# Fitting an antibody to a helical patch

The surface we are looking at is mostly helical, with a few loops alongside. It offers leucines, isoleucines, alanines and aromatic rings, interspersed with threonines and charged side chains. It belongs to a phosphomevalonate dehydratase small subunit-like domain-containing protein from Bacillota, and our binder is an antibody Fv. Every structure and binding outcome here comes from prediction, and none is measured.

Here is the target: MSVYKGRAVVEGAIVEGEALVSSMPFGFFGGVNPGTGVVIDRWHDLFEQNMKGKILVYPEGRGSTVGAAIILELARTGCAPKAIMFNASEIITVTGGVLAKKFYDLDLPMLDRFECDITRVIKTGDVVRVDPAEGTVEILSSK

And here is the starting antibody: VH: QITLKESGPTLVKPTQTLTLTCTFSGFSLATGEVLVSWIRQPPGKALEWLASILFDGLKFYNPSLKSRLTVTKDTSKNQVVLTMTNMDPVDTATYYCARIREVPFEYWGQGTLVTVSS VL: DIQMTQSPSSLSTSVGDRVTITCRASQDIGDNLAWYQQKPGKAPKLLIYDATSLLSGVASRFSGSGSGTDFTFTISSLQPEDVATYFCQQNATLYLTFGQGTKLEIK

Numbering runs sequentially along each chain. Antibody residues are marked heavy or light, and all others belong to the target. We compare each mutant with the baseline, the best design up to that point.

## The heavy chain against the E73 helix

We begin with heavy L35I and heavy D56F, which together are predicted to boost binding greatly. The aspartate at heavy 56 sits against the target's E73, negative beside negative. Phenylalanine removes that pairing and lies across L72, E73 and R76, whose side chains all offer carbon for a ring to rest on.

In CDR-H1, isoleucine settles against T65 and V66, which leucine only grazes, and elsewhere heavy L58 picks up Y104. Less repulsion and closer packing probably both help, though we cannot divide the credit. Both edits enter the baseline.

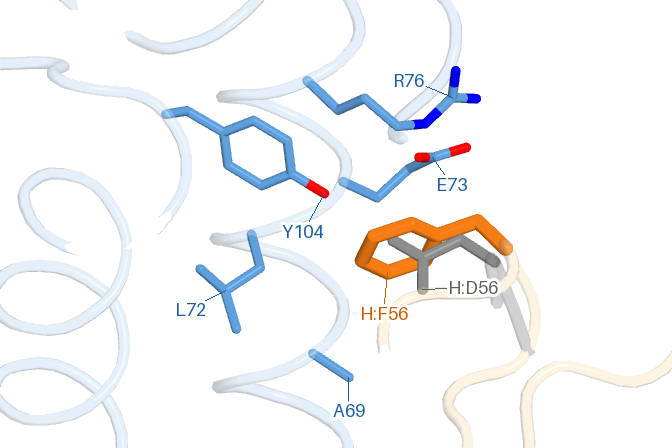
Heavy D56F, with the old side chain in gray, the new one in orange, and target residues including L72, E73 and R76 in blue. In every panel, a dashed line is a polar contact in that particular model; a bond that most other predictions lack is treated as absent in the text.

Now take heavy E33L with light D28R. This mutant is expected to be a much weaker binder. Both original residues look marginal: heavy E33 skims F29, P34, V66 and I70, and light D28 just reaches I91. Yet the mutant has no reliable placement on the target. Trading two acids for a leucine and an arginine shifts the charge considerably, but those faint contacts don't explain the loss.

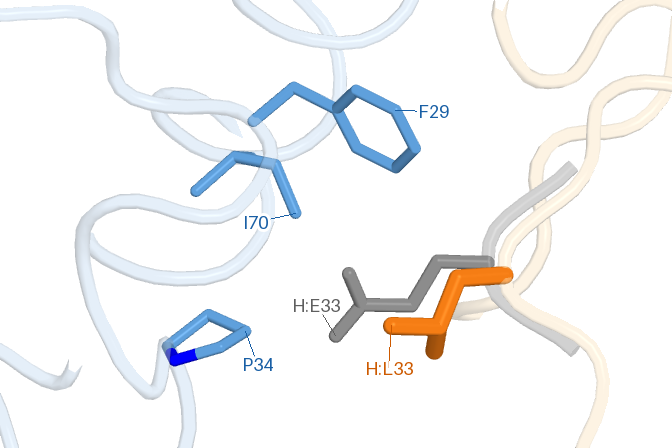
Heavy E33L, laid onto the baseline's pose, near target F29, P34 and I70.

## CDR-H2 and the light-chain loops

Heavy F60Y paired with light A92M is predicted to impair binding severely. In the baseline, heavy F60 nestles against L72, L99 and F103, while light A92 makes a backbone hydrogen bond to T95. The mutant's position is uncertain, so we can only infer a cause. A hydroxyl may be unwelcome in that greasy patch, or methionine may need more room than alanine leaves.

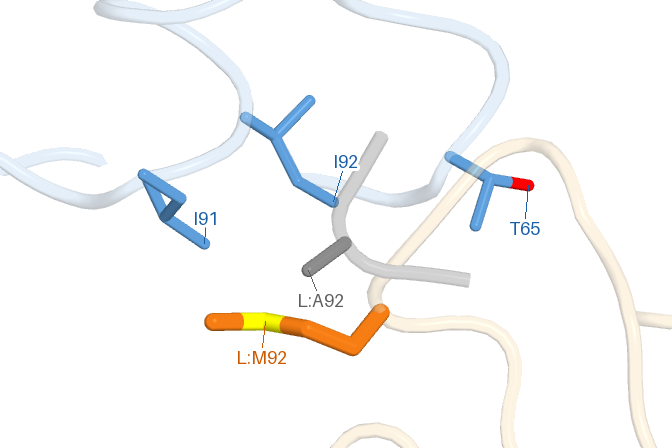
Light A92M beside target T65, I91 and I92.

What about heavy F60V with light T93V? It is a far poorer predicted binder, with no trustworthy bound structure. Valine may be too short to reach the hydrophobic patch that the ring touches. Light T93 only brushes T65 and T95, but replacing its hydroxyl with a methyl could also matter to the loop.

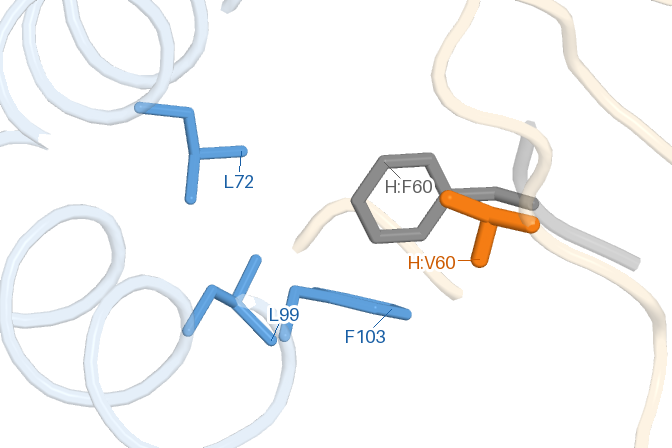
Heavy F60V facing target L72, L99 and F103.

Next come heavy F56K and light G30L, and this mutant is predicted to bind much more weakly. It finds no convincing seat on the target. Lysine might complement E73, but it gives up the ring's broad contact and could bring positive charge near R76. Leucine, meanwhile, replaces a flexible glycine at the edge of I91. Either edit could be responsible.

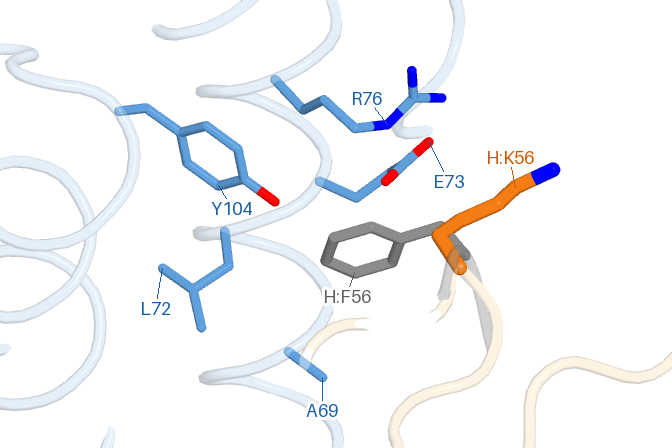
Heavy F56K with target residues including L72, E73 and R76.

Heavy F55H and light N91R together are predicted to diminish binding sharply. Heavy F55 covers A69, I70 and E73, and light N91 hydrogen-bonds to T65 through both backbone and side chain. We have no dependable new contacts to inspect. Plausibly, the smaller, more polar histidine covers the helix less well, and the long arginine cannot reproduce asparagine's geometry.

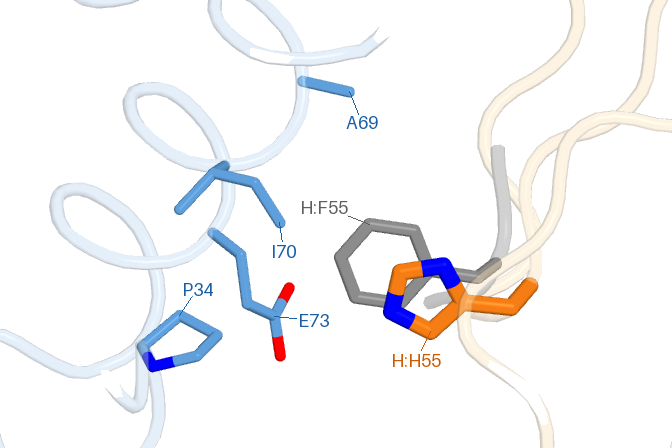
Heavy F55H near target P34, A69, I70 and E73.

Now we exchange two leucines, with heavy L58I and light L94S. The result is expected to be a far weaker binder, and its placement is unresolved. Heavy L58 normally meets L72, F103 and Y104, while light L94 meets A68 and L99. Isoleucine branches closer to the backbone, and serine is small and polar, so both could loosen this hydrophobic fit.

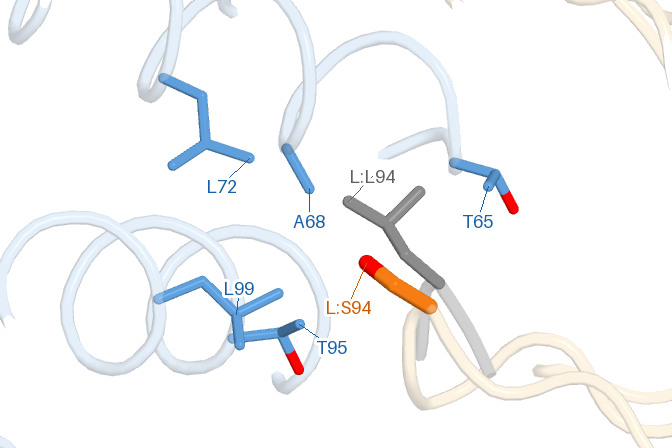
Light L94S, superimposed on the baseline's pose, among target residues including A68 and L99.

Combine heavy L54W with light L94V, and we have a much poorer predicted binder, again without a well-defined complex. Heavy L54 rests on the small A69, where tryptophan may simply be too bulky. Valine keeps light 94 hydrophobic but shortens its reach toward A68 and L99. Both replacements of that leucine are consistent with a need for length, although neither is tested alone.

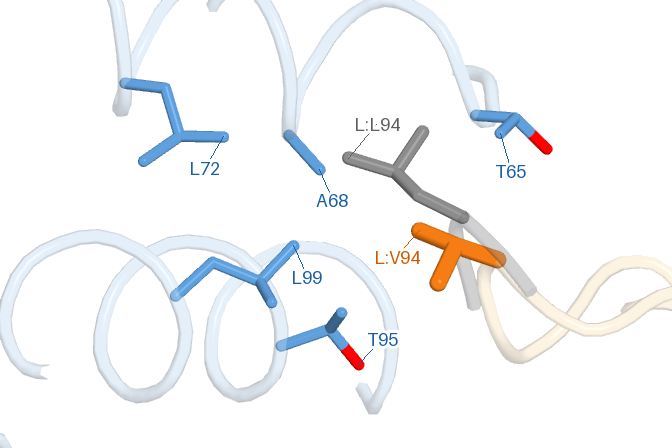
Light L94V with target T65, A68, L72, T95 and L99.

## The E90 edge and the CDR-H2 patch

Heavy F60L with light G30E is predicted to improve binding. Leucine keeps the contact with F103 but gives up L72 and L99. In CDR-L1, glutamate goes well beyond glycine's glancing touch, lying against E90 and I91 and hydrogen-bonding to the I91 backbone. Heavy F56 also gains A69.

Notice that the new glutamate sits near E90, another negative charge. Its added contacts may outweigh that repulsion, while leucine may preserve enough nonpolar reach at heavy 60. We carry both edits into the baseline.

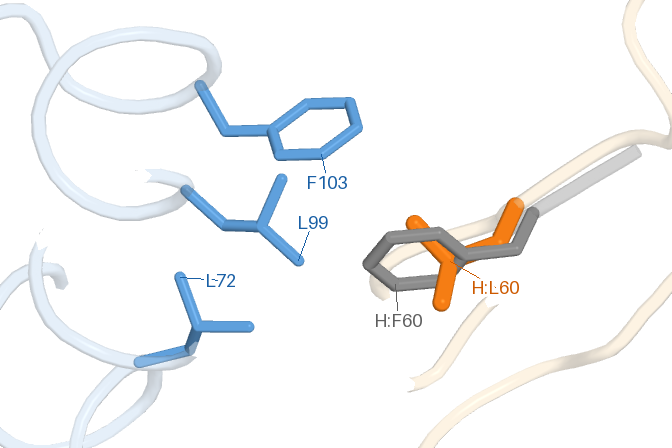
Heavy F60L alongside target L72, L99 and F103.

From there, heavy F56Y and light E30I are predicted to diminish binding greatly. Tyrosine adds only a hydroxyl, yet it leaves A69, L72 and R76, keeping E73 and meeting P34. Isoleucine at light 30 retains E90 but loses both the packing and the hydrogen bond with I91.

Light T93 does gain I91, but heavy I35 loses T65 and heavy F55 loses E73. That spread of changes suggests the whole interface shifts.

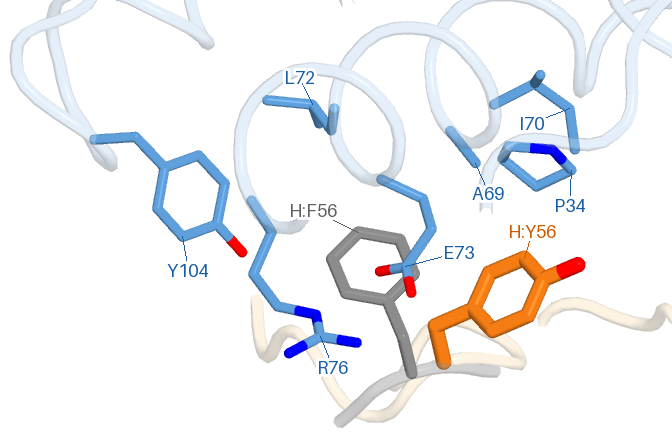
Heavy F56Y amid target residues including P34, A69, L72, E73 and R76.

Suppose we replace both neighboring rings, using heavy F55R and heavy F56T. This mutant is predicted to bind more weakly. Arginine looks like a partner for E73, but it hardly reaches it and abandons A69 and I70. Threonine holds on to E73 alone. Heavy E33 gains F29 and I70, apparently too little to make up for the lost aromatic cover.

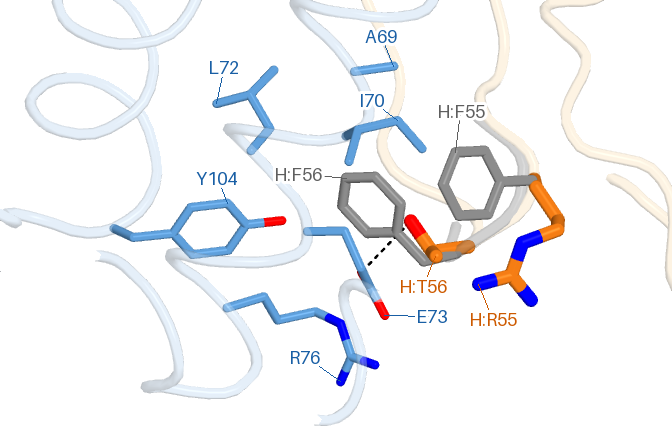
Heavy F55R and heavy F56T opposite target residues including A69, I70, L72, E73 and R76.

## CDR-H3, CDR-H1 and CDR-L3

Heavy R101E together with light Y95R is predicted to impair binding. Heavy 101 stays against F29 despite its reversed charge. Light Y95, however, packs against L99 and hydrogen-bonds to K102, and arginine loses both interactions while placing a positive charge beside that lysine. The contacts point toward the light-chain edit, without proving it responsible.

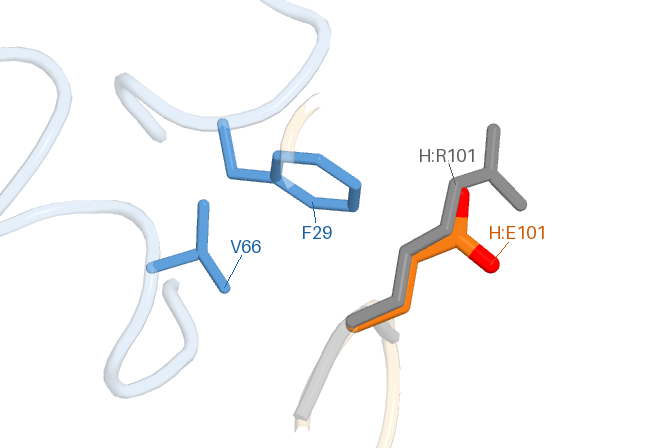
Heavy R101E next to target F29 and V66.

With heavy I35Q and light Q27W, the antibody is expected to be a much weaker binder. Light 27 makes no lasting contact in either form. Heavy I35 fits against T65, V66 and A69 in this baseline, whereas the polar glutamine holds none of them.

Around it, heavy F55 loses A69, heavy F56 loses R76, and light N91 loses its backbone hydrogen bond to T65. A reasonable inference is that a hydrophobic residue at heavy 35 helps seat both chains.

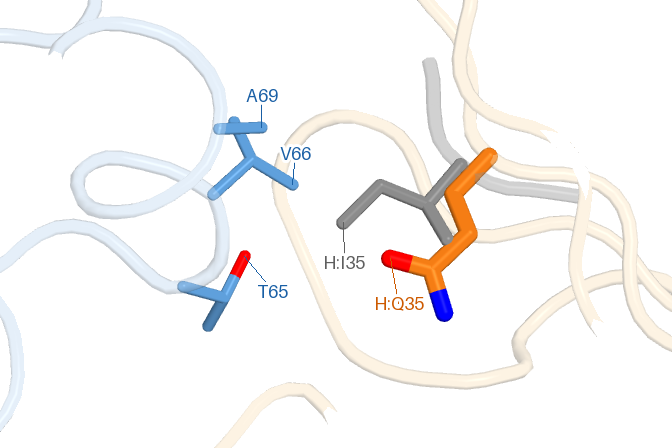
Heavy I35Q by target T65, V66 and A69.

Now consider heavy V34Y with light L96F, a mutant predicted to bind more tightly. Neither original side chain has a steady hold on the target. The phenylalanine now reaches T65 and packs there, while the tyrosine just grazes V66.

Heavy E33 gains F29 and I70, although heavy I35 gives up T65 and heavy F56 gives up A69. The larger side chains may fill spare room at the interface, but their separate effects are unknown. Both edits are kept.

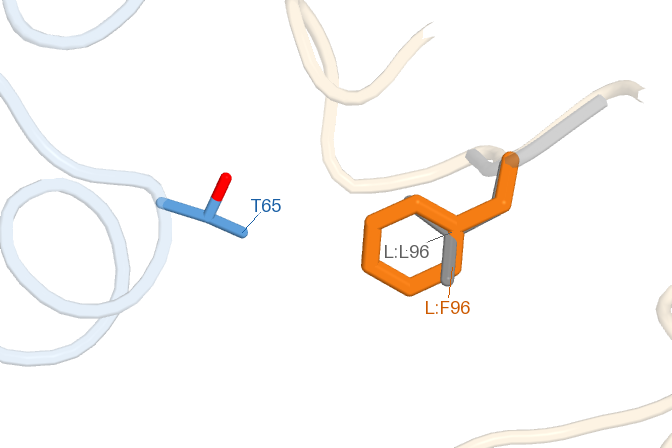
Light L96F and target T65.

## The whole interface

That mutant is the best of the series and is predicted to bind far more tightly than the start. It carries heavy V34Y, heavy L35I, heavy D56F, heavy F60L, light G30E and light L96F.

Here is its sequence: VH: QITLKESGPTLVKPTQTLTLTCTFSGFSLATGEYIVSWIRQPPGKALEWLASILFFGLKLYNPSLKSRLTVTKDTSKNQVVLTMTNMDPVDTATYYCARIREVPFEYWGQGTLVTVSS VL: DIQMTQSPSSLSTSVGDRVTITCRASQDIEDNLAWYQQKPGKAPKLLIYDATSLLSGVASRFSGSGSGTDFTFTISSLQPEDVATYFCQQNATLYFTFGQGTKLEIK

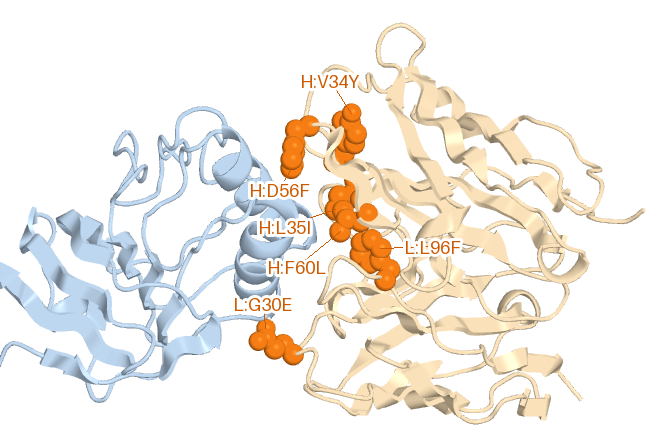
The final complex, with the target in pale blue, the antibody in pale orange, and side chains that differ from the start as orange spheres.

So what does this target want? Our edits come in pairs, so each preference is an inference. On the heavy chain, the predictions favor nonpolar cover: phenylalanines at heavy 55 and 56 along the helix from A69 to R76, isoleucine at heavy 35 against V66, leucine at heavy 54 against A69, and leucines at heavy 58 and 60 against F103.

On the light chain, they favor a mixture of hydrogen bonds and packing. Glutamate at light 30 reaches the I91 backbone, asparagine at light 91 engages T65, and tyrosine at light 95 meets K102. Leucine at light 94 covers A68 and L99, and phenylalanine at light 96 rests on T65.

The predictions argue against charged or more polar replacements for the two CDR-H2 phenylalanines, a polar residue at heavy 35, shorter side chains at light 94, extra bulk at heavy 54 or light 92, and positive charge beside K102. Even around the charged E73, they favor a well-fitted nonpolar ring over the opposite charges tried here.